# Side-chain swaps in a minibinder for a DjlA-like domain

The target is the co-chaperone DjlA N-terminal domain-containing protein from Ignavibacteriota, possibly just one domain of it. Its binding site is mostly helical, mixing hydrophobic and charged side chains, and a 68-residue minibinder meets it with two helices.

Target sequence: MKHLKQIFKSSADALQNKKSEVNDEKKLQIATCALLIEMAKADSEFTDDERKKIIGVMKKTFNPEKEYIYELIELSEESVKKSISIYEFSTTINENFSKDEKFELLKNLWRLIYTDETLNMHEDHLIKRIGNTLNMEHRDVMAAKLMVKEENKKDK

Starting binder: QKEIEEILERMSVAQSDFQEAMEILQRRKRRNGGKALRRIKKVKKIFLKVLSKYLLKYAKAEIKEKNQ

This is the structural model for those sequences.
């Protein structure tokens, strides 16, 4: 039974899968480039220097043809204006990230806080709120804080 | 208010792009296992960096609004 179904799949499904794979590769490269653009915008304005860096990352990751890179960037700069709440955002995170990966995010947030001298005692409350939004328990938020504190002591 | 809305808009754009990339890569993982795993890790890493930056901006903006 299984063997016959696999045979019937091979001719027509293989052709359809090839078309789907080519379209999917283009969509994947556009989405990845758009994520890199959003990362650059989070730091500052999207400059020509940051555009050059993104081109380099895309070449290393996907090795696209030269003229295609310019098309990717143009398509990836398209803006989608949609208002979301922070809670709608958490659904995507919880569907795609394990508890361990969310724990790494919490540690990264604590690292950013410890290097930003403009922040103060309100950071604990903020990270706890973010942790709750990510469906992480208070003990995990505090464990991430303690691990980062220990990392900072070892560097001294 | 306006700063928070702008931050949420950027987060929404990043979320949409991440979701599309992951849908494609998860389909590839089911068909081709090993090749997709490296790209899944890379896309997740990029998105986690975007998250870190915007979540911190969001948190700072909320404090600023409450203090006003």
């Amino acid at each position: 039974m299984k063997h016959l179904k696999q045979i019937f799949k091979s001719s027509a499904d293989a052709l359809q899968n090839k078309k789907s794979e080519v379209n999917d590769e283009k969509k994947l490269q556009i989405a990845t480039c758009a994520l890199l653009i959003e990362m650059a915008k989070a730091d500052s304005e999207f400059t020509d220097d940051e555009r050059k860096k993104i081109i380099g990352v895309m070449k290393k990751t996907f090795n696209p043809e030269k003229e295609y890179i310019y098309e990717l960037i143009e398509l990836s700069e398209e803006s989608v204006k949609k208002s979301i709440s922070i809670y709608e955002f958490s659904t995507t995170i919880n569907e795609n990230f394990s508890k361990d990966e969310k724990f790494e995010l919490l540690k990264n947030l604590w690292r950013l806080i410890y290097t930003d001298e403009t922040l103060n005692m309100h950071e604990d409350h903020l990270i706890k709120r973010i942790g709750n939004t990510l469906n992480m328990e208070h003990r995990d938020v505090m464990a991430a804080k303690l691990m980062v504190k220990e990392e900072n002591k070892k560097d001294k | 208010q306006k700063e928070i809305e702008e931050i949420l808009e950027r987060m929404s754009v990043a979320q949409s792009d991440f979701q599309e990339a992951m849908e494609i890569l998860q389909r590839r993982k089911r068909r081709n296992g090993g090749k997709a795993l490296r790209r899944i890790k890379k896309v997740k890493k990029i998105f986690l960096k975007v998250l870190s930056k915007y979540l911190l901006k969001y948190a700072k903006a909320e404090i600023k609004e409450k203090n006003q």

All structures and binding changes here are computational predictions, not experimental observations. Swaps are always in the binder, and each trial is compared with the current lead, initially the starting binder.

## Trial 1

Q: What do F18I and S52M do together?

A: The variant scores far below the current lead, with no reliable pose. Binder F18 lay against target L35, T92, N96 and F97, while binder S52 only grazed target L105, N108, L109 and L112. Losing the ring or crowding the serine's space could be responsible.

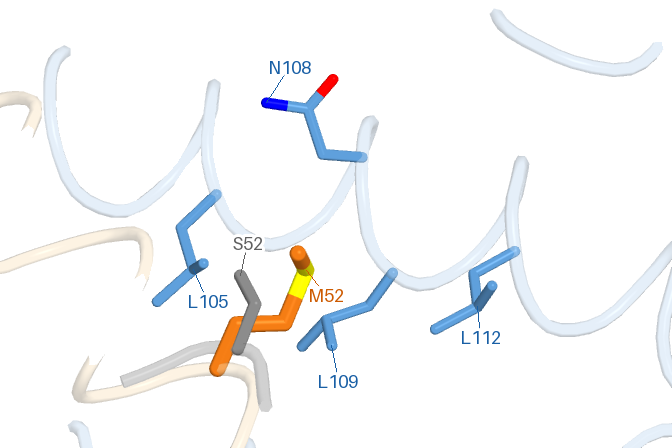
S52M near target L105, N108, L109 and L112, with the old side chain gray, the new one orange and target residues blue. Only one of the repeated predictions is pictured each time, with dashes for its possible hydrogen bonds; the text goes by what most predictions agree on, which may be fewer bonds.

## Trial 2

Q: How do E20K and I46M fare?

A: Predicted binding is about unchanged, so the current lead stays. Binder position 20 leaves target K27 and only brushes A31. The methionine keeps target L36 and trades L35 for T32, plausibly an even hydrophobic exchange.

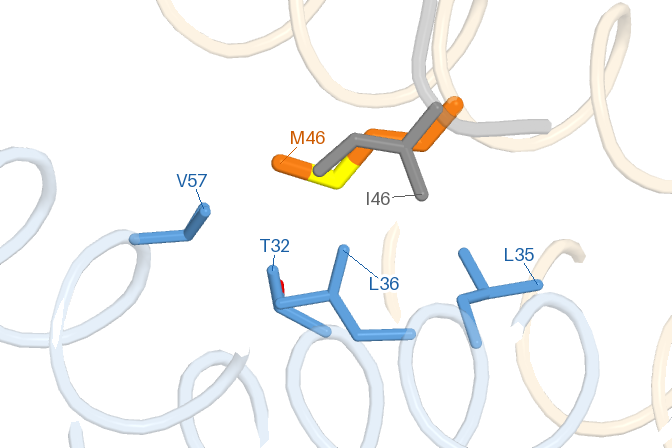
I46M with target T32, L35 and L36.

## Trial 3

Q: What follows from I24A, L51D and Y58F?

A: The predicted effect is strongly negative, and no dependable pose emerges. Binder I24 had touched target D24, K27 and L28, and binder Y58 target I86. Binder L51 sat among target F89, I93 and L105, where burying a charge would probably be costly, though no swap is isolated.

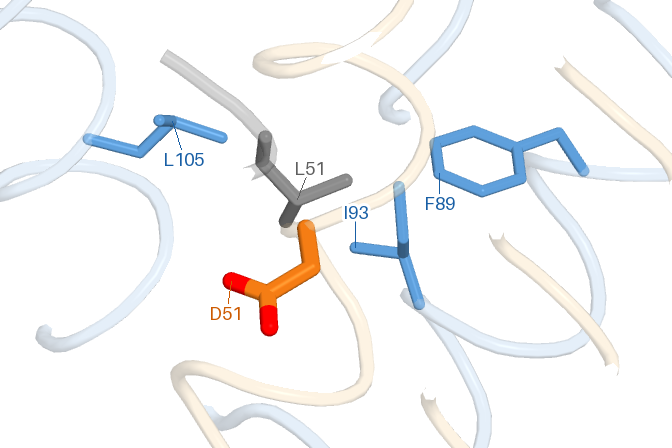
L51D laid onto the earlier design's pose, with target F89, I93 and L105.

## Trial 4

Q: What about V43A with K44Y?

A: The pair ranks far worse, leaving the pose uncertain. Binder V43 hardly reached the target, but binder K44 formed a salt bridge with target E101, hydrogen-bonded to the N96 backbone and rested on F97. Tyrosine cannot supply that charge, which may explain the drop.

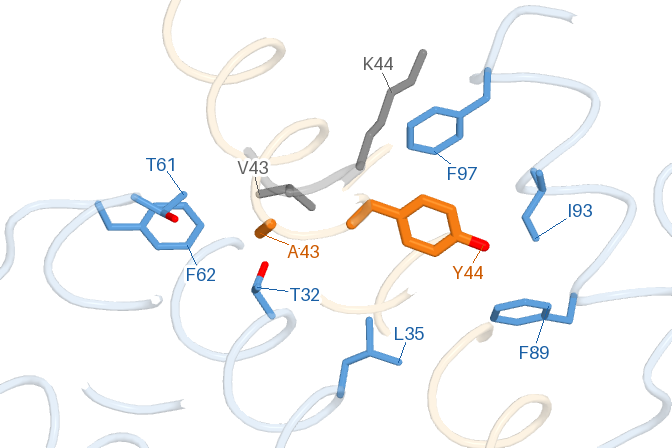
K44Y and V43A with target T32, L35, F89, I93 and F97.

## Trial 5

Q: How do R28L and R39Y compare?

A: They score level with the current lead and are not kept. Both binder arginines give up salt bridges to target E25. The leucine finds no steady partner, while the tyrosine lies against target L28 and F62. New bridges from binder K35 to target E25 and binder R31 to target D24 may compensate.

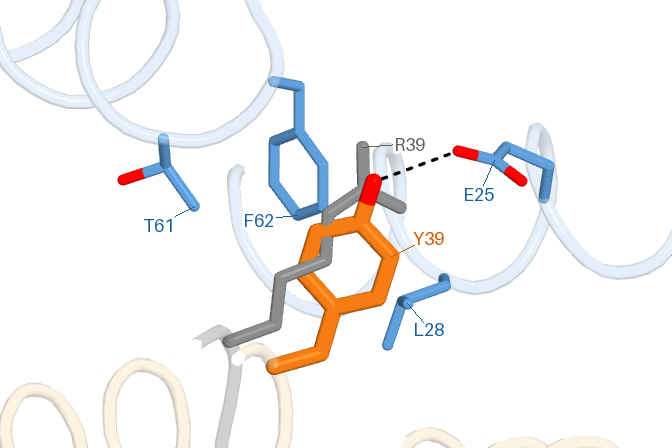
R39Y with target E25, L28, T61 and F62.

## Trial 6

Q: What happens with K42R and I63V?

A: The predicted effect is neutral, and the current lead stands. Either basic residue at binder position 42 only skims target T61. The shorter valine keeps target L126 but loses H122, apparently at little cost.

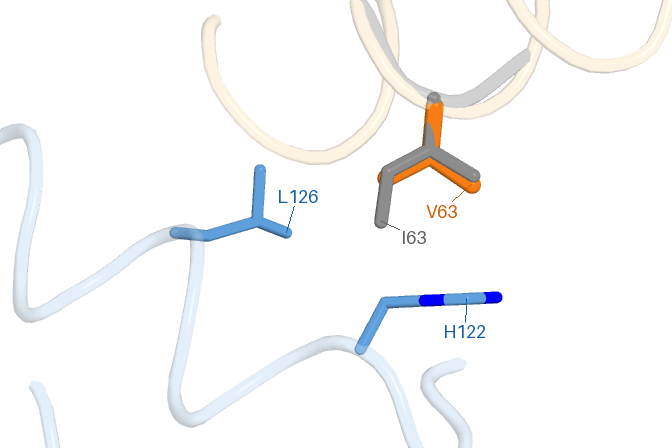
I63V with target H122 and L126.

## Trial 7

Q: What comes of D17A and K60R?

A: The variant is predicted to bind more tightly and becomes the current lead. Alanine keeps the aspartate's contacts with target A31 and L35, losing A34, and probably suits this nonpolar patch better than a charge. The arginine loses the lysine's salt bridge to target D116 and its L119 contact. That points toward D17A, though neither swap is tested alone.

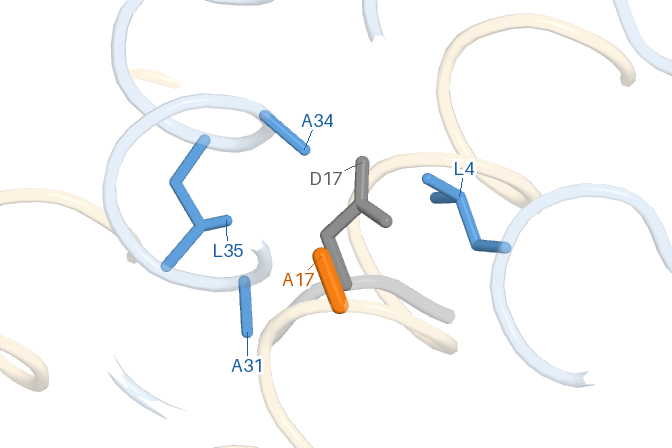
D17A with target A31, A34 and L35.

## Trial 8

Q: Where do R10W and S12A leave the design?

A: It underperforms badly in silico and has no trustworthy pose. Binder R10 had a salt bridge with target E38, despite the like-charged K41 nearby, and binder S12 touched target I84. Replacing that bridge with a bulky neutral ring is a plausible cause.

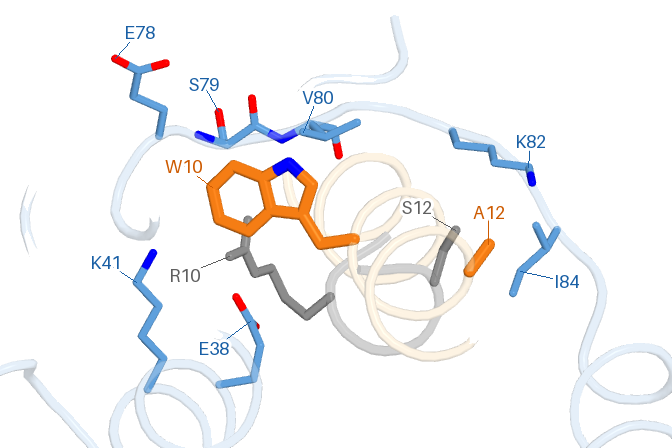
R10W and S12A laid onto the earlier design's pose, with target E38, K41 and I84.

## Trial 9

Q: What is the effect of L55V and A59Y?

A: The ranking hardly moves, so neither is kept. The valine holds target I130 and exchanges I86 for F89. The tyrosine reaches beyond target L126 to I86, R129 and I130. Losses elsewhere, including binder K53 against target M39, may offset this extra contact.

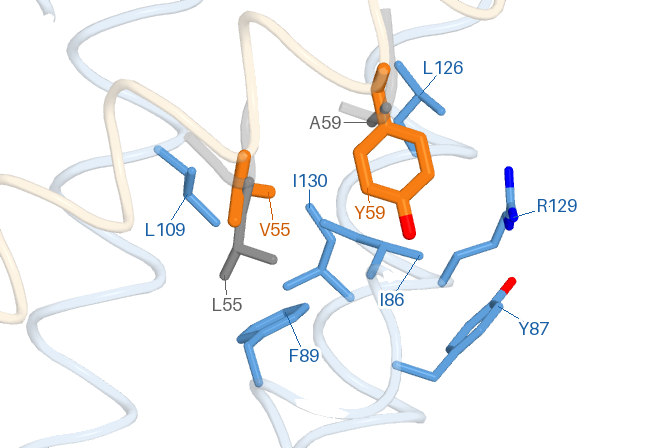
A59Y and L55V with target I86, F89, L126, R129 and I130.

## Trial 10

Q: How does the design respond to L8W and R10Y?

A: It is predicted to bind far more weakly. The tryptophan spreads from target I84 onto S85, I86 and F89, but the tyrosine forfeits the salt bridge to target E38. Binder Y54 also stops nestling against that glutamate. As in trial 8, losing R10 is a suspect, though bulk at position 8 may contribute.

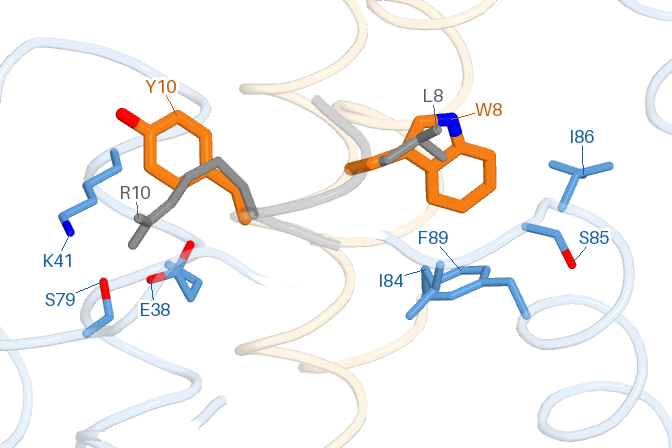
L8W and R10Y with target E38, I84, S85, I86 and F89.

## Trial 11

Q: What do A21G, F47L and K49R bring?

A: This variant scores far below the current lead. Binder position 47 keeps target F97 but loses L35, position 49 stays on target M39, and position 21 still grazes target L28 and A31. The missing ring may leave a gap, and glycine may loosen helix 1, but the contacts alone hardly explain so large a fall.

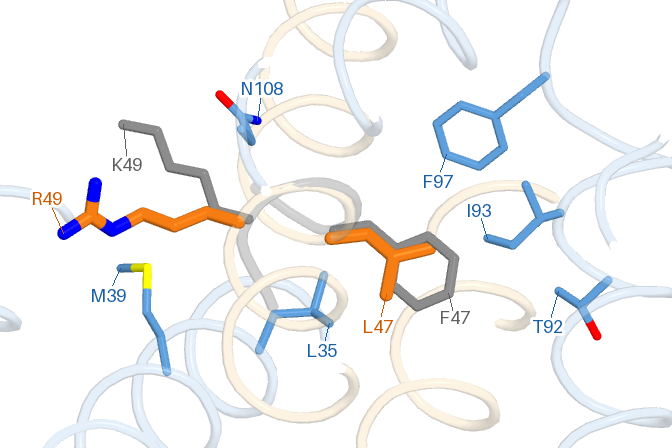
F47L and K49R with target L35, M39 and F97.

## Trial 12

Q: How do E20D and V50N turn out?

A: The predicted effect is negative. The shorter aspartate loses target F8, and the asparagine moves from target M39 to E38. Since lysine was tolerated at binder position 20 earlier, the likelier problem is a polar amide replacing valine's hydrophobic contact.

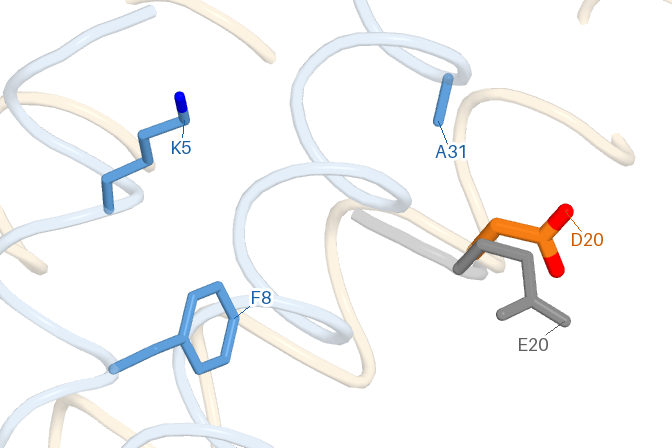
E20D with target F8 and A31.

## Trial 13

Q: What results from L8F, F18W and L51Y?

A: The trio ranks far worse. The phenylalanine shifts from target I84 to I86, and the tryptophan keeps the partners of binder F18. The tyrosine retains target F89 and I93, adding L105 and a hydrogen bond to the S90 backbone. These contacts do not explain the decline; the larger rings may fit only with strain.

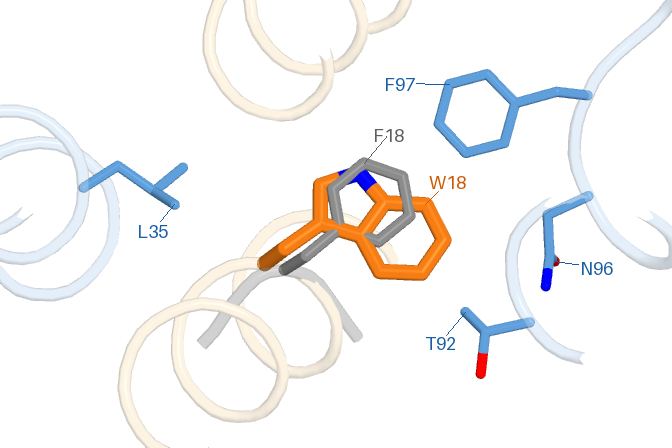
F18W with target L35, T92, N96 and F97.

## Trial 14

Q: How do L25I, S52H and I63M perform?

A: They underperform in silico. The isoleucine stays on target L28, the methionine trades target L126 for H122, and the histidine presses against target L105 and N108. Binder Y54 loses its hydrogen bond to the target E38 backbone. Together with trial 1, this suggests limited room at binder position 52.

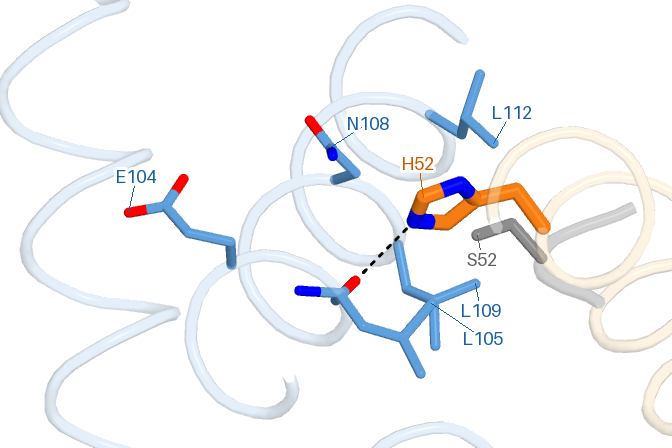
S52H with target L105, N108, L109 and L112.

## Trial 15

Q: What changes with S12G and L48I?

A: The variant scores above the current lead and replaces it. Glycine has only a glancing contact with target K82 and I84, while isoleucine keeps the leucine's partners, target F97 and L105. With no contact gained, the reason is unclear, though a subtly better fit is possible.

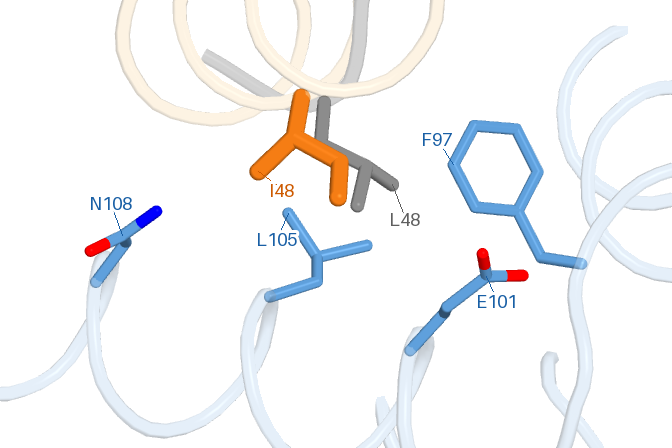
L48I with target F97, E101, L105 and N108.

## Trial 16

Q: What do R39L, I46L and L51A produce?

A: This variant outperforms the current lead in silico and takes its place. Binder L39 gives up the salt bridge to target E25, while binder L46 adds target M39 to L35 and L36. Binder A51 keeps only target F89, and binder S16 gains a hydrogen bond to target K82. A smaller residue at 51 may let the helix settle, but the credit cannot be divided.

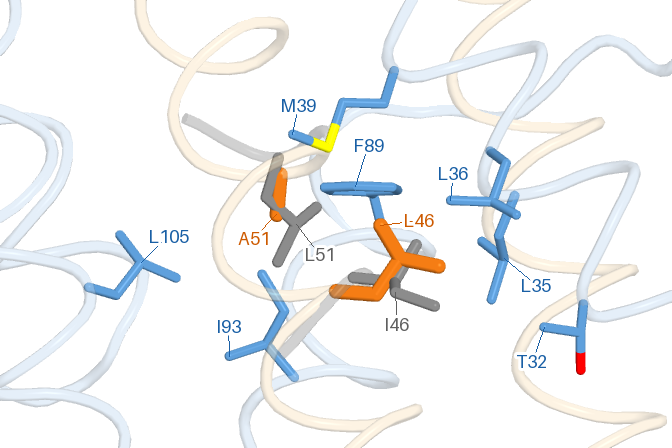
I46L and L51A with target L35, L36, M39, F89, I93 and L105.

## What this target wants

The best design comes from trial 16 and is predicted to bind far more tightly than the start. It carries S12G, D17A, R39L, I46L, L48I, L51A and K60R.

Final binder: QKEIEEILERMGVAQSAFQEAMEILQRRKRRNGGKALRLIKKVKKLFIKVASKYLLKYARAEIKEKNQ

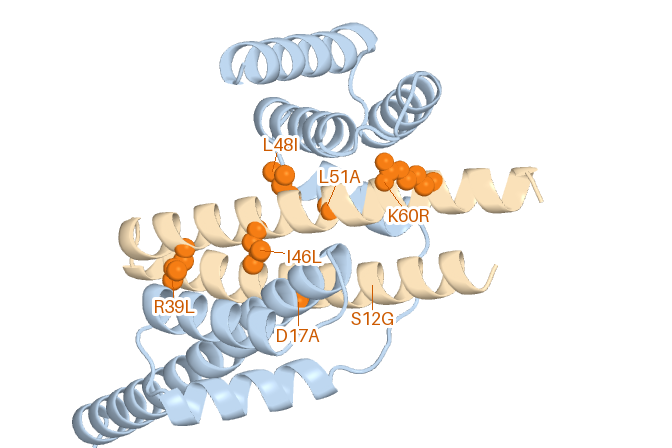
The final complex, with the target pale blue, the binder pale orange and side chains that differ from the start as orange spheres.

The predictions favor a hydrophobic center, although every lesson here rests on combined swaps. Binder F18 and F47 supply rings against target F97, and aliphatic residues at binder positions 46, 48 and 50 cover target L35, L36, M39 and L105. Alanine appears to suit binder positions 17 and 51, and small residues positions 12 and 52.

Around that center, the predictions favor keeping binder R10 and Y54 at target E38, and binder K44 at target E101. Binder arginines 28 and 39 seem replaceable.

They disfavor aromatic rings at binder positions 8, 10 and 44, aspartate or tyrosine at 51, asparagine at 50, and larger side chains at 52. Extra contact alone is a poor guide to predicted binding.